The target was a globin from Sphingomonadales.

Target sequence: MAERSTLAERSFERLAEQRGDITQDVLERYYRRYPDGRASFEHHGLGNRAELEGRMVSTTAFLLMQWAQDPGGTRIEQGTTIVHHQDTLEIGPRLYLGLIDAVLEVLFETIPDESAEERAFWLSLRGEIADFLESVRPEFWRKDKDGPLPSPPFAEGITDPPQ

Starting minibinder sequence: DDDDEIVELLRQAVEGGDHDDIGAVAARIPRSKRFSFRLLIEFMIAYLRAKRKAGGDDEEAERILEQLLEVFERFHGGSGNGDFAERLLERPH

Backbone model:
């Protein structure tokens, strides 16, 4: 079995080579699923939305690769950022995971069918991040406002039932 | 083309061979070069590989890391990804 850092690097190199700049594709998926994320950005925007959106996607890609290599260090680093964002920008844990899921959804479209190990790795890593987000979730964001964190939309069954 | 050459030089610099340093590569890149997601991903990979190597206090890995951060600053410094570059400079303890 390949090392986690090697799998993550392979995934992202292939993604960038096949899709080029994924920023708009990721954001379309993210905002479609989480319209509140767009409203939050418009409310807290600093006048250059396109630049801010690009940083969101590139930072998420780096987080995923960094987590693959050093989850402990990444939890310490990102935990501080998450707490700051929740306190000052009103960005809940669902929105953090939602952006991660949007990136992973695009990435999964580039993983060859025969690469089951690569898909299993990303599902496991996503689970680690979701567990972490639950562990640092402040009381304010737990039950009444944000609900439980969702299952990965990119790995649900073949057909999701209508709501 | 230009991204392919830069990517190859970055990979060679991280592997520690007898190659041009990353600073010489950075000097050849126009400051007006547009952001490329592919190039950013390759910088991130190079940075993380150098960081793994530097975990053993390797002076060569630290030199490579510093050069990679300087190149990253050239592409994203000034306004765009300044926050991101600052986070790359931080070291866990």
């Amino acid at each position: 079995m390949a090392e986690r850092s090697t799998l993550a690097e392979r995934s992202f190199e292939r993604l960038a080579e096949q899709r080029g700049d994924i920023t708009q594709d990721v954001l379309e998926r993210y905002y479609r699923r989480y319209p509140d994320g767009r409203a939050s950005f418009e409310h807290h925007g600093l006048g250059n939305r396109a630049e801010l959106e690009g940083r969101m996607v590139s930072t998420t890609a780096f987080l995923l690769m960094q987590w693959a290599q050093d989850p402990g260090g990444t939890r310490i680093e990102q935990g501080t950022t998450i707490v700051h964002h929740q306190d000052t920008l009103e960005i809940g844990p669902r929105l953090y995971l939602g952006l991660i899921d949007a990136v992973l959804e695009v990435l999964f479209e580039t993983i060859p069918d025969e690469s089951a190990e690569e898909r299993a790795f990303w599902l496991s890593l996503r689970g680690e991040i979701a567990d972490f987000l639950e562990s640092v979730r402040p009381e304010f964001w737990r039950k009444d406002k944000d609900g439980p964190l969702p299952s990965p939309p990119f790995a649900e069954g073949i057909t999701d039932p209508p709501q | 083309d230009d991204d392919d050459e830069i990517v190859e030089l970055l990979r060679q610099a991280v592997e520690g061979g007898d190659h041009d340093d990353i600073g010489a590569v950075a000097a050849r890149i126009p400051r007006s070069k547009r952001f490329s997601f592919r190039l950013l991903i390759e910088f991130m990979i190079a940075y993380l590989r150098a960081k793994r190597k530097a975990g053993g206090d390797d002076e060569e890995a630290e030199r490579i890391l510093e050069q990679l951060l300087e190149v990253f600053e050239r592409f994203h410094g000034g306004s765009g990804n300044g926050d991101f570059a600052e986070r790359l400079l931080e070291r866990p303890h």

Every structure and outcome described here was predicted by computation, and none was measured.

The first mutant combined F35E, in a binder loop, with R87Y, in helix 5, and it was predicted to bind far worse than the starting design, which served as the reference. Neither original residue had kept a steady contact with the target, and the mutant could not be placed on the globin with confidence. The contacts therefore did not explain the loss, and either change could have caused it.

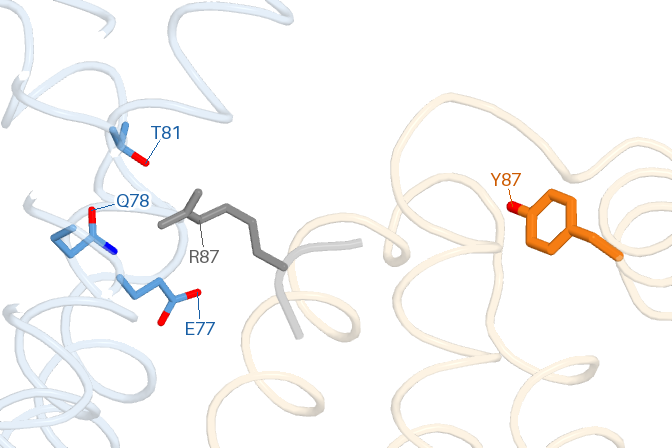
R87Y overlaid on the reference pose, with the old side chain in gray, the new one in orange and target residues E77, Q78 and T81 in blue. These views use one predicted model apiece and draw its polar contacts as dashes; a bond that most other predictions lack is treated as absent in the text.

R38I, in binder helix 3, underperformed badly in silico. The arginine had rested against target A16, whereas with isoleucine no reliable complex emerged. A short, branched side chain may have been unable to replace the reach or charge of arginine.

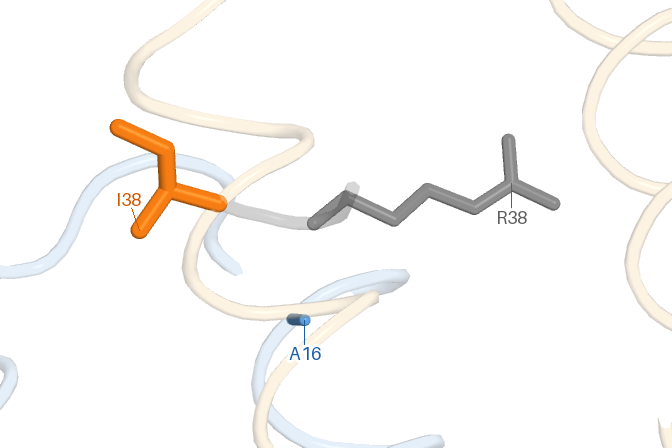
R38I overlaid on the reference pose, beside target A16.

L48E, farther along helix 3, made the binder much less likely to bind, by the model. The leucine had nestled among target F62, M65, Q66 and Q69, with a backbone hydrogen bond to Q69. Glutamate kept only the packing against Q69, and the binder moved. A carboxylate is costly to strip of water, and the greasy F62 and M65 side chains probably offered little in return.

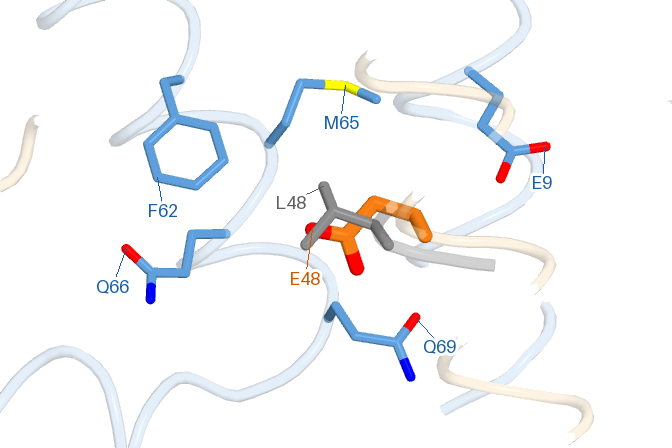
L48E with target E9, F62, M65, Q66 and Q69.

At the neighboring position, R49N was predicted to be harmless, though no better, and it was not kept. The arginine had lain against target E9 and formed a salt bridge with it, while asparagine only grazed E9 and Q69 in a shifted pose. That salt bridge was apparently dispensable.

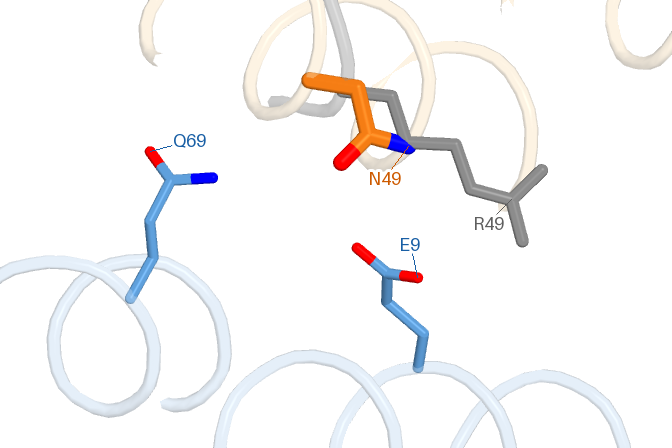
R49N with target E9 and Q69.

The next mutant paired F37H with I41E, both in helix 3, and was predicted to bind much worse. Binder F37 had covered target A16, G20, D21 and I22, and binder I41 had sat against target F12 and A16. With both made polar, the model found no convincing arrangement. Lost hydrophobic packing was the likely cause, although the two changes could not be separated.

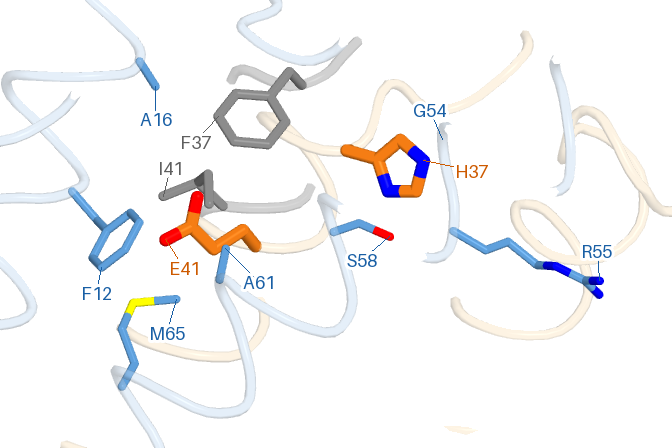
F37H and I41E overlaid on the reference pose, with target residues including F12, A16, S58 and M65.

E42Y, also in helix 3, outperformed the reference in silico. The glutamate had pressed against target E13, putting two negative charges side by side. Tyrosine lay along target E13 and E17 and hydrogen-bonded to E17, so it plausibly relieved a repulsion while adding useful contact. As the pose adjusted, binder R38 gained packing and a salt bridge with target E17, binder L68 reached target F62, and binder F37 left target A16. This mutant became the reference.

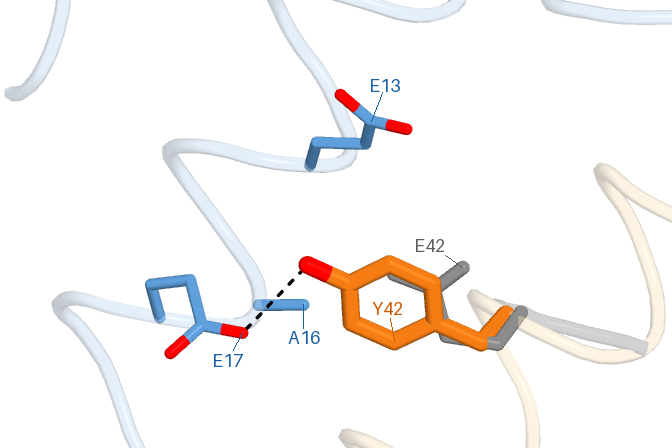
E42Y with target E13, A16 and E17.

On that background, L48F and R49I in helix 3 were together predicted to be advantageous. Phenylalanine met the same target residues as leucine, F62, M65, Q66 and Q69, though without the backbone hydrogen bond. Isoleucine merely brushed target E9, giving up the salt bridges that arginine had by then made with E9 and E13, while binder Y42 gained a hydrogen bond to target E13. The larger ring may have filled its patch better, but neither change was tested alone. Both were carried forward with E42Y as the new reference.

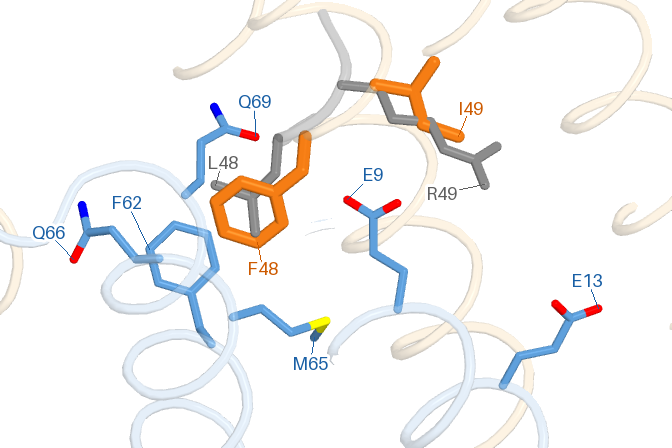
L48F and R49I with target E9, E13, F62, M65, Q66 and Q69.

L40F, in helix 3, was predicted to be severely damaging. Leucine had hardly reached target S58, whereas phenylalanine leaned on both S58 and F62. The binder shifted, its M44 moving from target S58 toward F12 and A61, and in helix 4 its L68 and F72 lost their packing on target F62 and S58, respectively. The ring seemed to win its own contacts at the expense of its neighbors.

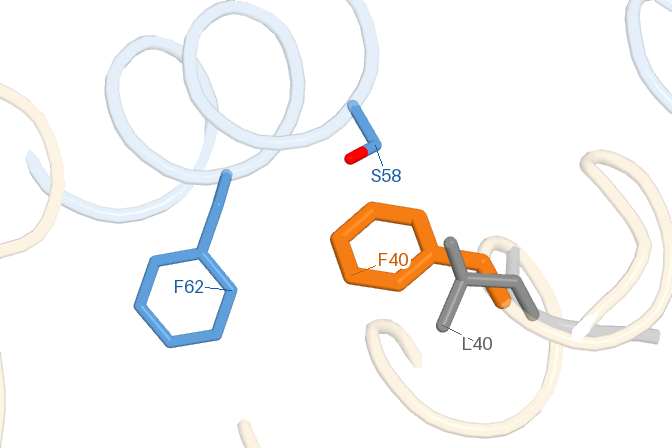
L40F with target S58 and F62.

With R52K in helix 3 and F84Y in helix 5, the binder was far less likely to bind, by the model. Arginine had formed a salt bridge with target E9 and a hydrogen bond with Q69, but lysine paired with target E3 instead. The ring at binder position 84 moved from target R55 to L52, and helix 4 lost contacts, including the salt bridge from binder E73 to target R55. Both changes were chemically conservative, and which one displaced the binder remained unclear.

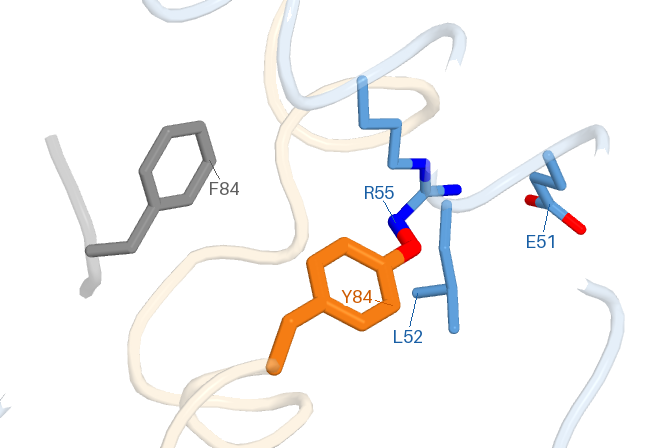
F84Y with target E51, L52 and R55, the reference binder overlaid on the new pose.

F37D in helix 3, together with P92A in a loop near the binder's C terminus, underperformed by a wide margin in silico. In the reference, F37 had rested on target D21 and I22, while P92 had no persistent partner. The mutant gave no trustworthy pose. Suspicion fell on F37D, since it replaced a contacting ring with an acid next to target D21.

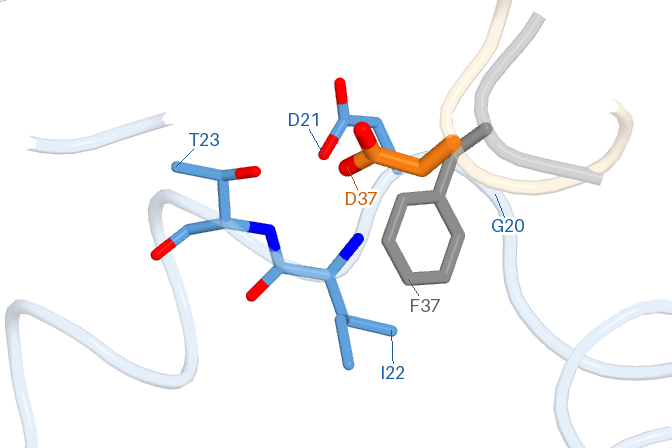
F37D overlaid on the reference pose, with target G20, D21, I22 and T23.

F37D alone was predicted to bind far worse, so this change sufficed without P92A. The aspartate abandoned target D21 and I22 for a salt bridge with target R75 in a different pose. Binder Y42 lost its hydrogen bond to target E13, and binder F48 and L68 came away from target Q69 and F62, respectively. The new charge pair was evidently a poor exchange for the original packing.

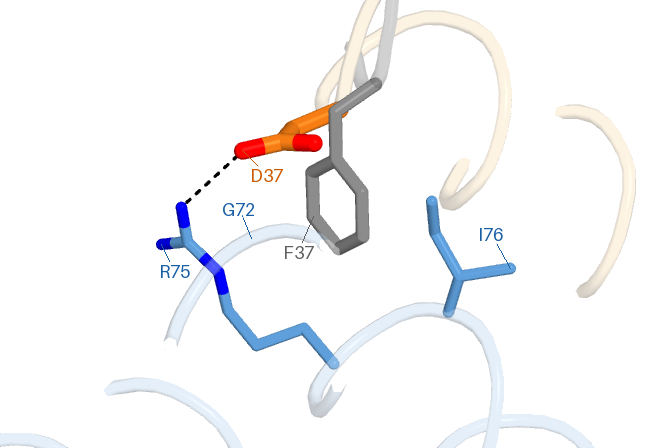
F37D with target G72, R75 and I76, the reference binder overlaid on the new pose.

The combination of L40R in helix 3 and L89Q in helix 5 was predicted to be very harmful. Arginine hydrogen-bonded to target S58, which leucine had only skimmed, and binder residue 89 went from target F62 to I91. In the altered pose, binder L68, F72 and E73 all lost contacts. Crowding at position 40 or the loss of a hydrophobic partner for target F62 could each have been responsible.

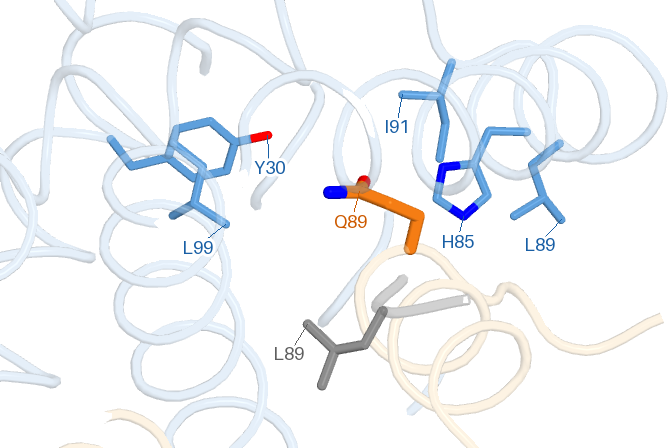
L89Q with target Y30, H85, L89, I91 and L99, the reference binder overlaid on the new pose.

I45K, in the middle of helix 3, greatly underperformed the reference in silico. Isoleucine had lain across target E9 and E13; lysine still touched E9 and made a salt bridge with E13. However, binder R11 lost its own bridge to that glutamate, and binder F37 and I41 changed partners as the pose slid. The lysine may simply have competed for an acid that was already paired, while removing a snug nonpolar contact.

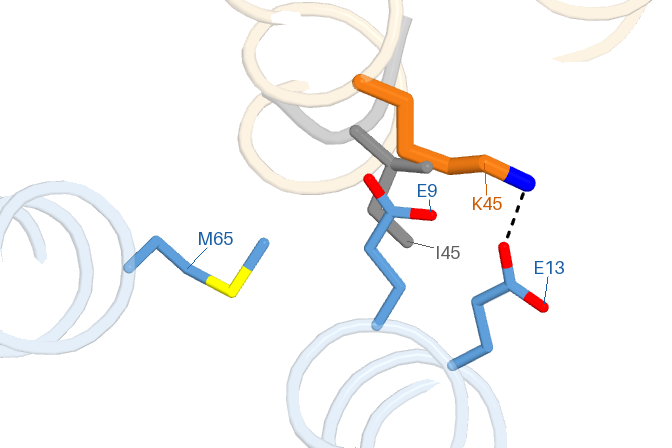
I45K with target E9, E13 and M65.

By the model, R38Q in helix 3 left the binder much less likely to bind. Glutamine preserved the packing on target A16 but could not keep the salt bridge to E17, and the binder moved, loosening helix 4 from target R55, S58 and F62. The missing charge was a reasonable explanation, though perhaps a partial one, since R38I had fared poorly before that bridge appeared.

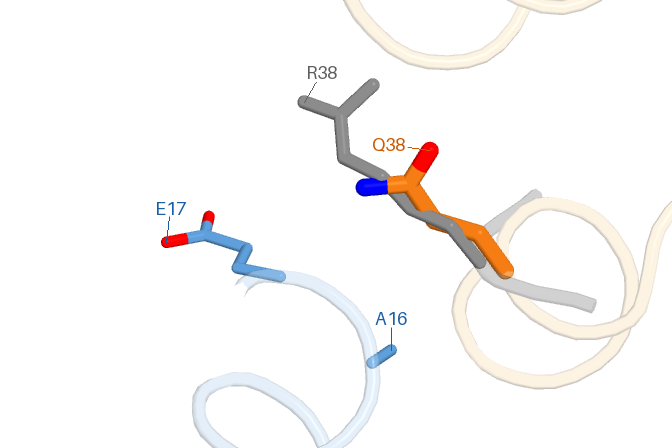
R38Q with target A16 and E17.

The F84W mutant, altered in helix 5, was predicted to bind much worse. Phenylalanine had lain against target R55, whereas tryptophan made only a glancing contact with target F62. In the new pose, binder L68 and F72 both lost target F62, and F72 also lost S58. The site may have had no room for more than phenylalanine, a reading that also fitted the mutant containing F84Y.

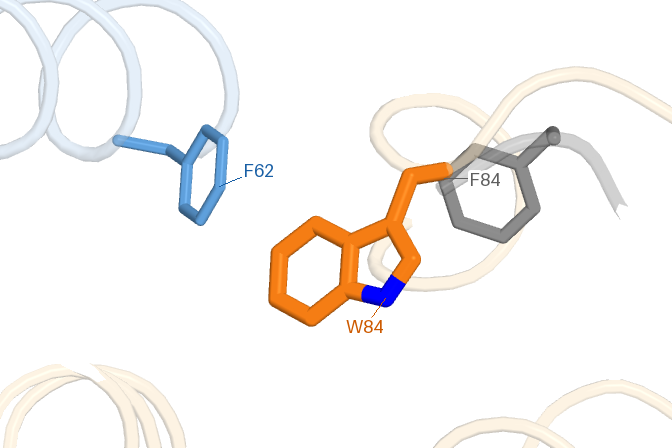
F84W with target F62, the reference binder overlaid on the new pose.

F48L, restoring the original residue in helix 3, came with H76L in helix 4, and the pair was predicted to be highly damaging. Leucine 48 retained target F62, M65, Q66 and Q69 and recovered the backbone hydrogen bond. Histidine 76 had touched target G54 and R55 and hydrogen-bonded to S58, but its replacement kept only R55. Binder F72, E73 and R87 also lost contacts. This pattern suggested trouble around position 76, although a contribution from F48L could not be excluded.

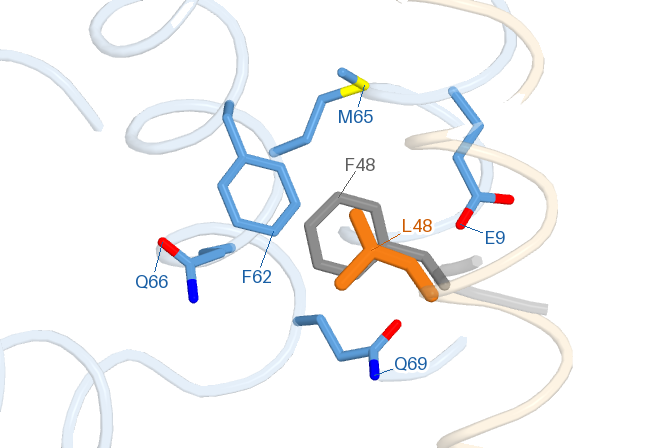
F48L with target E9, F62, M65, Q66 and Q69.

L40Y, in helix 3, underperformed in silico, though less severely than L40F. Where leucine had scarcely met target S58, tyrosine sat against it and hydrogen-bonded to its backbone. Once again the pose shifted, binder M44 moved toward target F12 and A61, and binder L68 and F72 lost packing. The hydrogen bond may have repaid part of the cost of the extra bulk, but the reference stayed as it was.

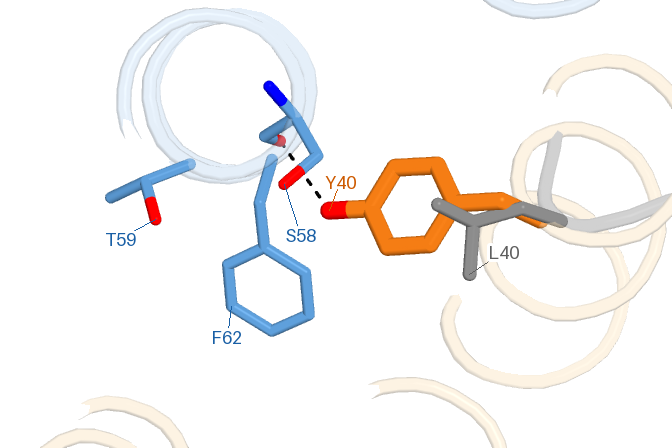
L40Y with target S58, T59 and F62.

The best design overall carried E42Y, L48F and R49I. It was predicted to bind far better than the starting design, and its interface was modelled with confidence.

Final sequence: DDDDEIVELLRQAVEGGDHDDIGAVAARIPRSKRFSFRLLIYFMIAYFIAKRKAGGDDEEAERILEQLLEVFERFHGGSGNGDFAERLLERPH

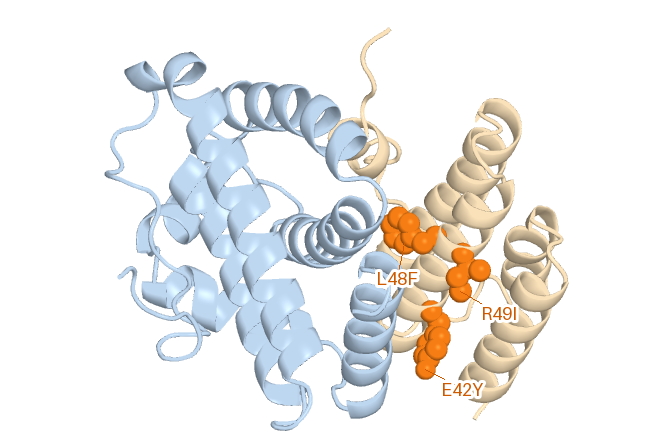
The whole final complex, with the target in pale blue, the binder in pale orange and the side chains from E42Y, L48F and R49I as orange spheres.

The predictions favored a binder that surrounded target F62 and nearby M65 with hydrophobic side chains. Binder M44, Y47 and F48 did this from helix 3, supported at F62 by L68 and F72 in helix 4 and L89 in helix 5. Toward the start of helix 3, they favored an aromatic ring at position 37 against target D21 and I22, and a nonpolar residue at 41 against target F12 and A16.

Along the acidic stripe of target E9, E13 and E17, the preferred binder mixed charge with packing. Its R11, R38 and R52 supplied salt bridges, I45 gave nonpolar contact, and Y42 offered an uncharged ring that could hydrogen-bond, while position 49 needed no charge. Around target R55 and S58, it kept E73 for a salt bridge, H76 for a hydrogen bond and F84 for packing.

The predictions argued against acids at binder positions 37, 42 and 48, lysine at 45, replacement of R38, and side chains larger than leucine at 40 or phenylalanine at 84. A new salt bridge or hydrogen bond did not improve predicted binding when it came with the loss of helix 4 contacts on the target.